Scientist: The target is a ferritin-like domain-containing protein from Methylorubrum: MSAPGSLKDVYLDEMKDLWSANDQMTRAVQQLSDQASEPKLKQMLQDAVGGIGKHTDILKSLIEENGGTTSPEHCKGMEGLVTEALKHGIKEAPSDGRLRDVQIIAQYQRMSHYGLAGFGSAAAYAKALGKTDQESKLKTAVSEIYKGDEFASRLAESVERAAA

The starting nanobody, numbered sequentially along its chain, is: EVQLVESGGGLVQPGGSLRLSCAASGRTSSIIATGWFRQAPGQEREFVALILNSVDFTDYSDSAKGRFTISRDNAKNTVYLQMNSLKPEDTGVYFCAALVSSRSPRHYWGQGTQVTVSS

Computed backbone of the complex, before any changes:
């Protein structure tokens, strides 16, 4: 892939990266959901799969709207995060369900924060390019990610107290 | 570890203005987002505004949009909430929350500052 030549190219590249990141995250989160012990955590992860899918649909639509190719760019950043998530949440996860849940929430949040930064950047690029409707859709994704992360933090604190 | 201190709350008449401050100390370079929340008596805490640290991004709840402005002064490690055209419905304790990047991500909260809009 060649270096971008314009802010529009940076914007498109970011959205394609996020598309790949979201696809990878979805598969990882589905697996983590299967391993989660607390019912509230399972439900949160299952809901997150739906939310990630919604955000991916926004990305696909915006890429097409800007004349970009409709294929994702492989995201090496999320690949690393998924590798860590599956390692700590499944392959080398504690046998104790509460300790395993602590690890699962932390790994989910790290992946979620990749999206928070990425969608935030995409929204800023859309703003700078004067694409007000596109910016609005991306801001909605950022806020949904942020609110879900706040819920995950409260759940983490609860599970951590129980595991202590 | 991050510590947050809110200030700037008080009593104000409807239509008035207040500026809240959220001063951060400790490992402030780890903060990736700051949010304002509020809680009225007998109600759940609700989202008001969000600012991201590394990009030009802000967002607001429906009730805050058009009246409130969130901003950041990086030199002072302080996030502000400018509240204009205040209504009695805005009464409550306002909390700032910092989302910290780490291997075990965490939201850190301030103690809150009381805002009272009396008719």
């Amino acid at each position: 892939m060649s270096a971008p030549g314009s802010l529009k190219d940076v914007y498109l590249d970011e959205m394609k990266d996020l598309w790949s990141a979201n696809d990878q995250m979805t598969r990882a989160v589905q697996q983590l959901s299967d391993q989660a012990s607390e019912p509230k955590l399972k439900q949160m992860l299952q809901d997150a799969v739906g939310g990630i899918g919604k955000h991916t649909d926004i990305l696909k639509s915006l890429i097409e709207e800007n004349g970009g190719t409709t294929s994702p760019e492989h995201c090496k950043g999320m690949e690393g995060l998924v590798t860590e998530a599956l390692k700590h949440g499944i392959k080398e996860a504690p046998s104790d369900g509460r300790l395993r849940d602590v690890q699962i929430i932390a790994q989910y949040q790290r992946m979620s924060h990749y999206g928070l930064a990425g969608f935030g950047s995409a929204a800023a690029y859309a703003k700078a390019l004067g694409k007000t409707d596109q910016e609005s859709k991306l801001k909605t994704a950022v806020s949904e990610i942020y609110k879900g992360d706040e819920f995950a933090s409260r759940l983490a604190e609860s599970v951590e107290r129980a595991a202590a | 570890e991050v510590q947050l201190v809110e200030s700037g709350g008080g009593l104000v008449q409807p239509g008035g203005s207040l500026r809240l401050s959220c001063a951060a100390s400790g490992r402030t370079s780890s903060i990736i987002a700051t949010g304002w929340f509020r809680q009225a008596p007998g109600q759940e805490r609700e989202f008001v505004a969000l600012i991201l640290n590394s990009v030009d991004f802000t967002d607001y709840s429906d009730s805050a949009k058009g009246r409130f402005t969130i901003s950041r002064d990086n030199a002072k490690n302080t996030v502000y909430l400018q509240m204009n055209s205040l209504k009695p419905e805005d009464t409550g304790v306002y909390f700032c929350a910092a989302l910290v990047s780490s291997r075990s991500p965490r939201h850190y909260w301030g103690q809150g500052t009381q805002v009272t809009v009396s008719s």

Colleague: Every structure and outcome here is predicted, and none comes from measurement.

Scientist: Would the L52F variant hurt the binder's grip on the target?

Colleague: Yes, predicted binding weakens greatly. The binder's L52, in CDR2, rests against target L116, and with phenylalanine no reliable complex emerges. The rigid ring may be too bulky there.

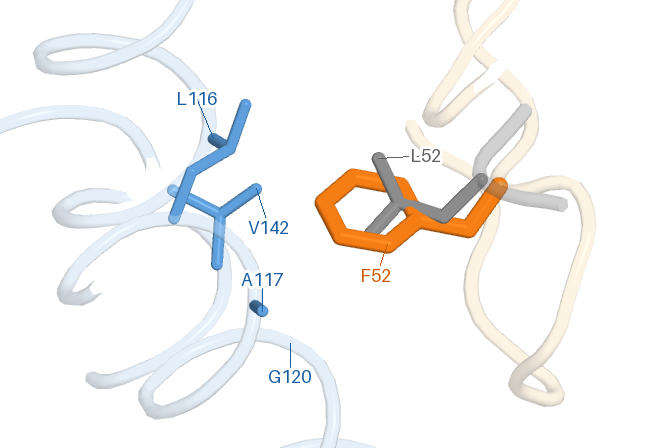
L52F near target L116, A117, G120 and V142, with the old side chain gray, the new one orange and target residues blue. The close-ups each come from a single predicted structure, whose polar contacts are dashed; the discussion ignores those that don't recur across predictions.

Scientist: Is V55L+D56H+S104G worse at binding than the starting design?

Colleague: Yes, it is predicted to be far worse, and its placement is uncertain. Originally, binder V55 contacts target G120 and S121, D56 forms a salt bridge with target K127, and S104 grazes target A106. Crowding, lost charge or a looser CDR3 could each contribute.

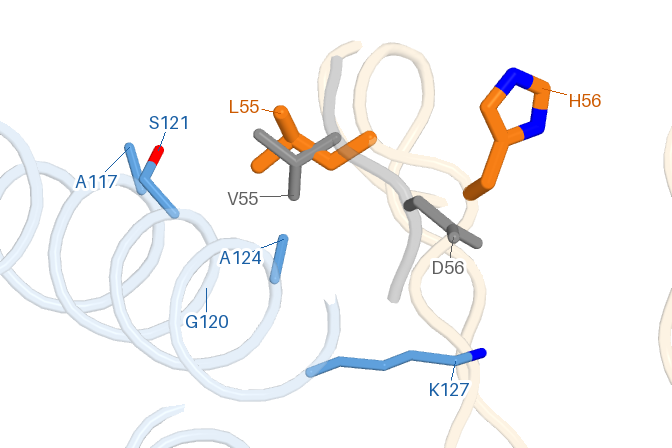
V55L and D56H beside target G120, S121, A124 and K127.

Scientist: Does D59E+P105Y bind more tightly than the starting design?

Colleague: No, modelled binding is much weaker. Binder E59 stays against target K139 but loses the hydrogen bond to S143. In CDR3, Y105 keeps proline's contacts with target Q109, R110 and H113, but not A106. Binder I32, L52 and L99 also lose contacts, suggesting a wider disturbance.

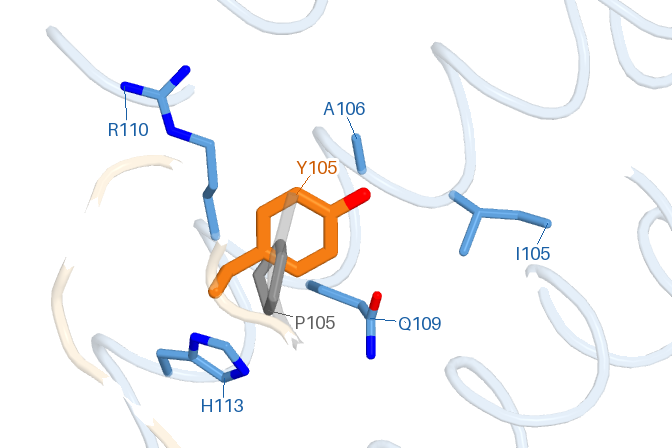
P105Y with target A106, Q109, R110 and H113.

Scientist: Can you tell me whether L52F+D59N+P105N improves or worsens binding?

Colleague: It worsens predicted binding sharply, leaving no dependable pose. L52F is already harmful alone. The other mutations remove a negative charge beside target K139 and a proline against target H113, at unknown individual cost.

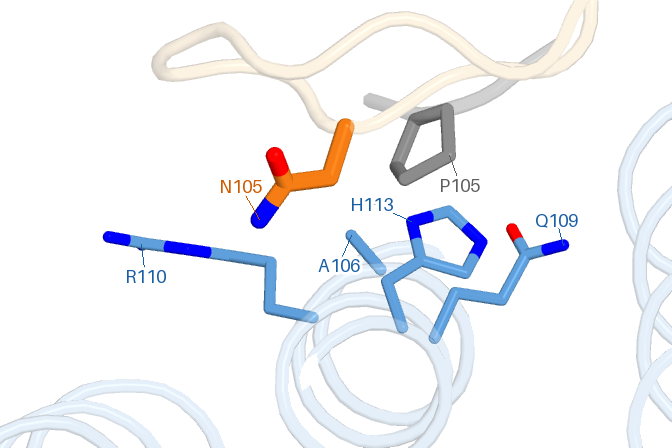
P105N with target A106, Q109, R110 and H113.

Scientist: Is binding preserved in the S102Y variant?

Colleague: No, it is predicted to fall. Either side chain at this CDR3 position only brushes target R110. Binder V55 loses its contact with target S121, but the local contacts don't explain the decline.

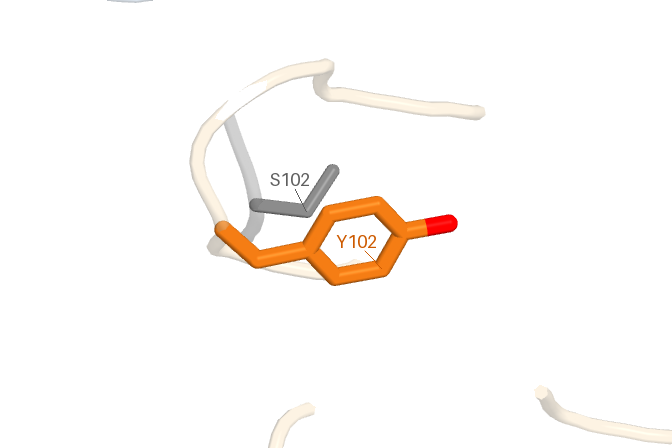
S102Y, with no target residue close enough to draw.

Scientist: Would V55F+P105A+H107R hurt the binder's grip?

Colleague: Yes, the expected loss is large, with no trustworthy complex. Binder H107 lies against target D149 and E150 and hydrogen bonds to S153, a fit arginine may not reproduce. Bulk at binder position 55 and the missing proline are also suspects.

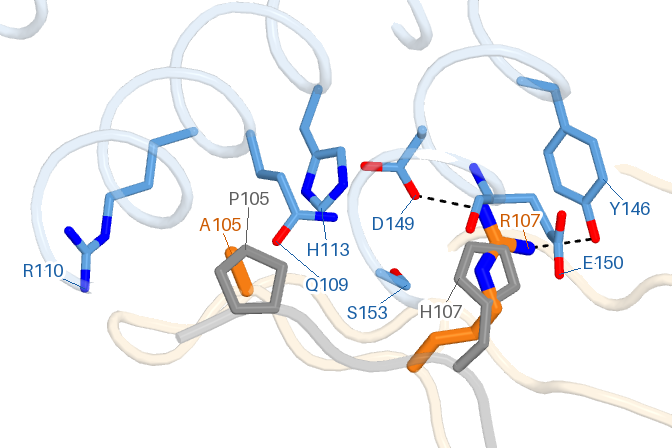
H107R and P105A near target R110, H113, D149, E150 and S153.

Scientist: Is D59W+A97W+L99T worse than the starting design?

Colleague: Yes, far worse in the prediction, which cannot place it reliably. Tryptophans replace binder D59, which hydrogen bonds to target S143, and A97, which skims target Y146. Threonine shortens binder L99, which meets target H113 and D149. Crowding and lost packing are both plausible.

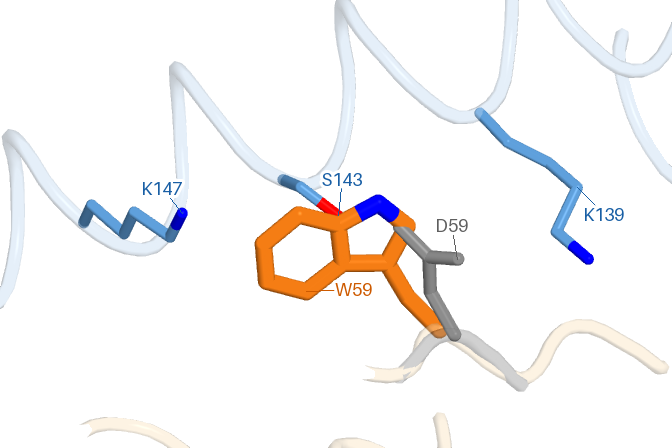
D59W laid onto the earlier design's pose, with target K139, S143 and K147.

Scientist: Does L50R+D59Q+L99I bind more tightly than the starting design?

Colleague: Yes, it is predicted to, and it becomes the best design so far. Binder R50 keeps leucine's contact with target Y146, Q59 hydrogen bonds to the backbone of target K139 instead of to S143, and I99 keeps target H113 while trading D149 for Y146. Binder H107 gains a hydrogen bond to target D149, and binder L52 and F57 reach target G120, although L52 leaves L116 and framework F47 loses its contacts. No single mutation can take the credit.

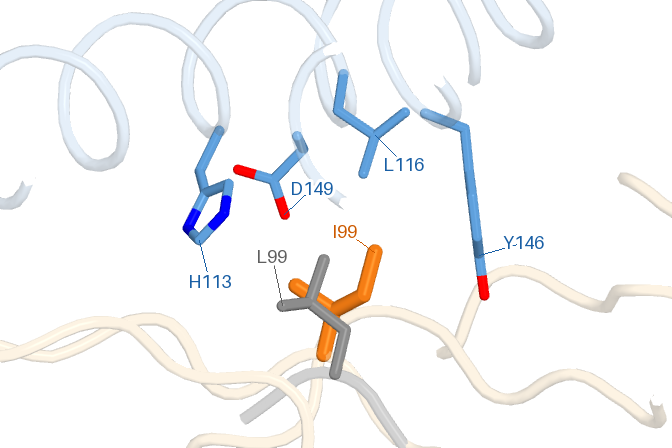
L99I among target H113, L116, Y146 and D149.

Scientist: On that background, does V55I+F57L+V100N improve or worsen binding?

Colleague: It worsens computed binding greatly, with no clear pose. Binder F57 spans target G120, A123, K139 and V142, a surface leucine probably covers less well. Binder V55, against target S121, and V100, at the edge of target H113, may matter too.

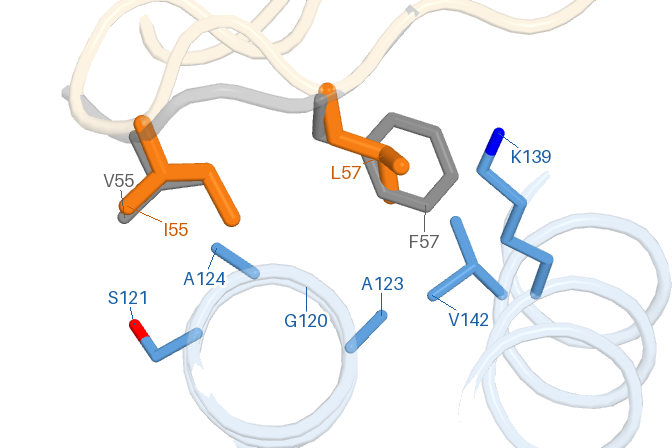
F57L and V55I laid onto the earlier pose, with target G120, S121, A123, K139 and V142.

Scientist: Is binding preserved with I32E+S101E?

Colleague: No, predicted binding drops steeply and the arrangement becomes uncertain. In CDR1, I32 contacts target H113 and L116, while binder S101 hydrogen bonds to that histidine. Burying long, charged side chains there is probably costly.

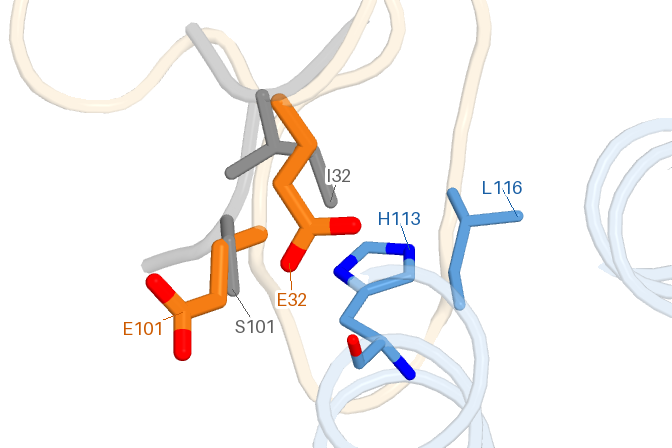
I32E and S101E laid onto the earlier pose, with target H113 and L116.

Scientist: Would G35A+S102R hurt the binder's grip?

Colleague: Yes, severely, according to the prediction, which finds no convincing complex. Binder G35 and S102 hardly reach target Y146 and R110, respectively, so their contacts explain little.

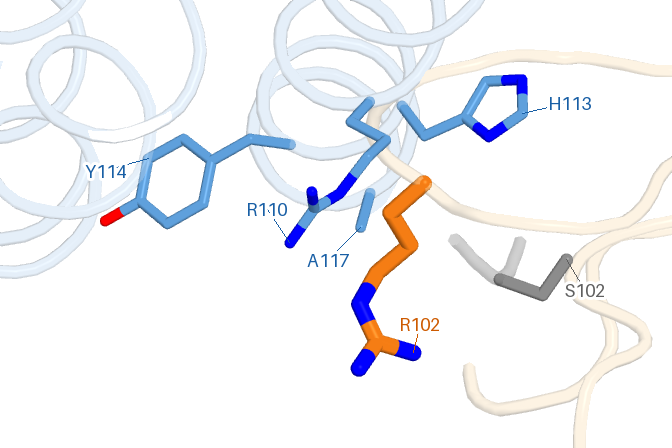
S102R laid onto the earlier pose, with target R110, H113, Y114 and A117.

Scientist: Is G35S+S102E worse than the best design so far?

Colleague: Yes, it is predicted to be far worse, again without a reliable pose. Opposite charges at binder position 102 fare alike, so perhaps position 35 has room only for glycine, though neither variant isolates it.

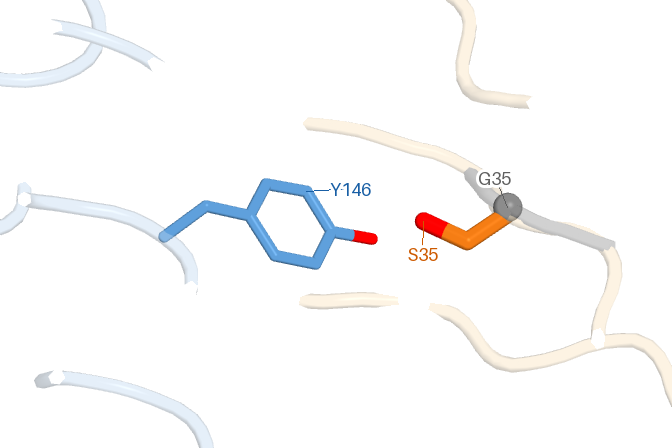
G35S laid onto the earlier pose, with target Y146.

Scientist: Does L52D+T58Y bind more tightly than the best design so far?

Colleague: No, expected binding is far weaker and the placement doubtful. Aspartate puts a charge where binder L52 meets target G120, which probably disfavors packing. Binder T58 hydrogen bonds to target K139 through its own backbone, so tyrosine's effect is harder to infer.

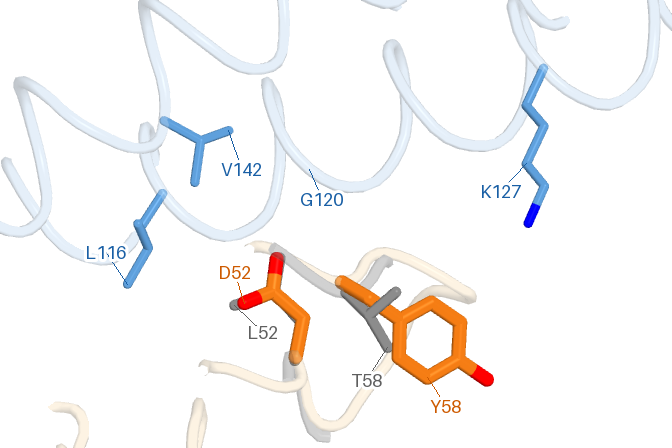
L52D and T58Y laid onto the earlier pose, with target L116, G120, K127 and V142.

Scientist: Can you tell me whether S104Y improves or worsens binding?

Colleague: It improves predicted binding and is carried forward. Binder S104 has no steady target contact, whereas tyrosine lies against target V102 and A106 and hydrogen bonds to Q103. A ring with a polar tip seems to suit this mixed stretch of helix. Binder R106 and W109 also gain contacts with target E157 and E150, respectively.

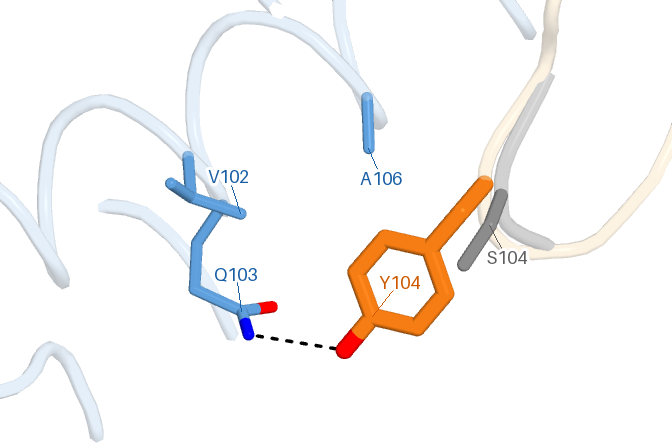
S104Y beside target V102, Q103 and A106.

Scientist: Is binding preserved in the I99W variant?

Colleague: No, modelled binding is greatly reduced, with no credible pose. Binder I99 sits against target H113 and Y146, where tryptophan is probably too large.

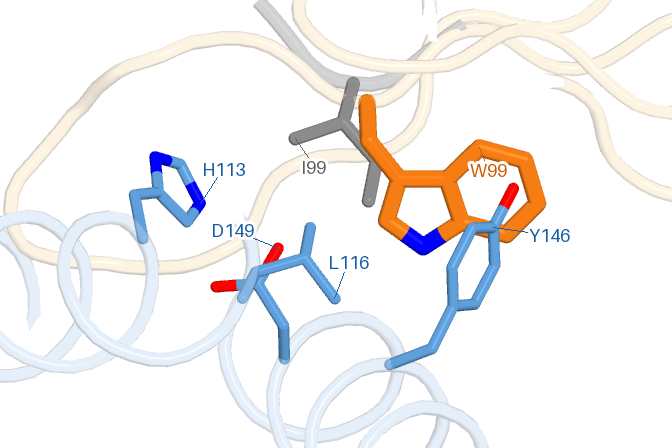
I99W laid onto the earlier pose, with target H113, L116, Y146 and D149.

Scientist: Would R50L+Y104L hurt the binder's grip?

Colleague: Yes, predicted binding is much weaker. Binder L50 still meets target Y146, but L104 only grazes target A106, losing tyrosine's packing and hydrogen bond. Binder Q59 and S101 lose hydrogen bonds too, and contacts gained by framework F37 and F47 apparently don't compensate.

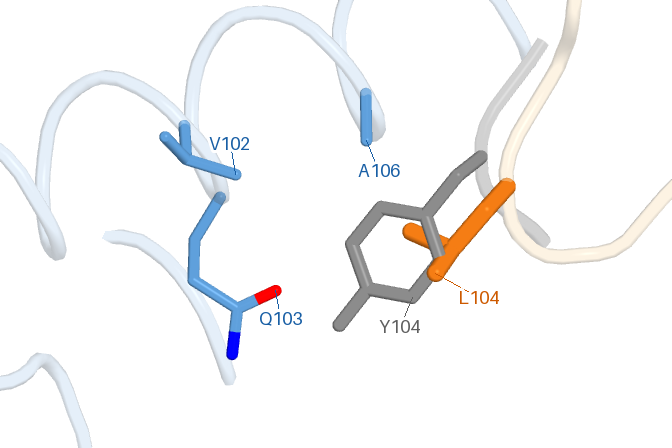
Y104L beside target V102, Q103 and A106.

Scientist: Is I99L+S101D worse than the best design so far?

Colleague: No, it is predicted to bind better, and both mutations are kept. The restored binder L99 adds target D149 to its contacts with H113 and Y146. Binder D101 retains serine's hydrogen bond to target H113, and a carboxylate may be the stronger partner. Binder L52 and V55 regain target L116 and G120, and Q59 hydrogen bonds to target S143, while W109 leaves target E150. Either mutation could be responsible.

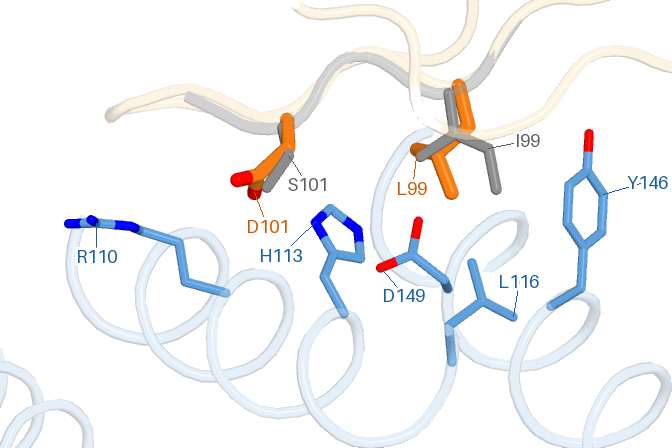
I99L and S101D with target R110, H113, L116, Y146 and D149.

Scientist: Does D56T+L99F+P105A bind more tightly than that design?

Colleague: No, computed binding is far weaker, with no settled pose. Binder D56 now only skims target A124, so likelier causes are a ring crowding binder position 99 or the loss of proline's packing against target A106, Q109, R110 and H113.

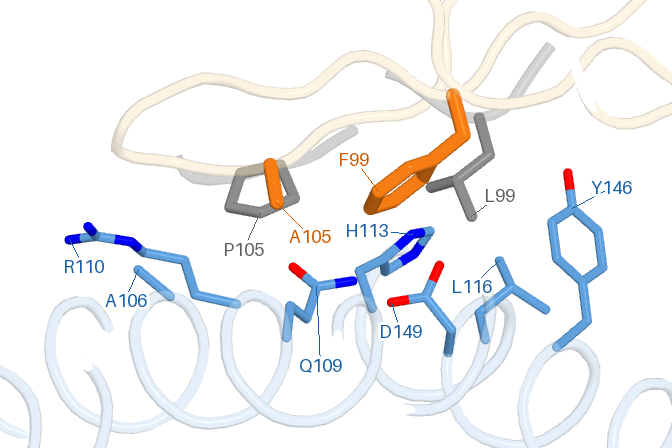
P105A and L99F with target A106, Q109, R110, H113, Y146 and D149.

Scientist: Which design is best overall?

Colleague: The one carrying L50R+D59Q+S101D+S104Y, which is predicted to bind far better than the start, with a confidently modelled interface: EVQLVESGGGLVQPGGSLRLSCAASGRTSSIIATGWFRQAPGQEREFVARILNSVDFTQYSDSAKGRFTISRDNAKNTVYLQMNSLKPEDTGVYFCAALVDSRYPRHYWGQGTQVTVSS

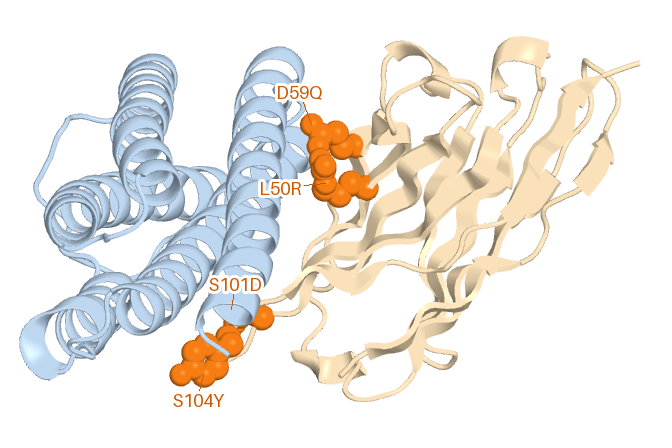
The final complex, with the target pale blue, the binder pale orange and side chains that differ from the start as orange spheres.

Scientist: What does this target want from a binder?

Colleague: The predictions favor a close fit along its helices, especially around target H113 and Y146. There the binder does best with leucine or isoleucine at 99, a short hydrogen-bonding residue at 101, and packing from I32, F37 and R50. Tyrosine at binder position 104, reaching target V102, Q103 and A106, is the only gain traced to a single mutation. Beside it, the favored design keeps P105 against the helix, R106 paired with target E157 and E160, and H107 hydrogen bonded to target D149 and S153. In CDR2, it uses hydrophobic L52, V55 and F57 around target L116 and G120, and polar Q59 at target K139 and S143.

The predictions argue most directly against aromatic bulk at binder positions 52 and 99, and against tyrosine at 102. Replacing binder G35 or P105, or putting acidic residues at 32 or 52, also looks unfavorable, though that evidence comes only from combined mutations.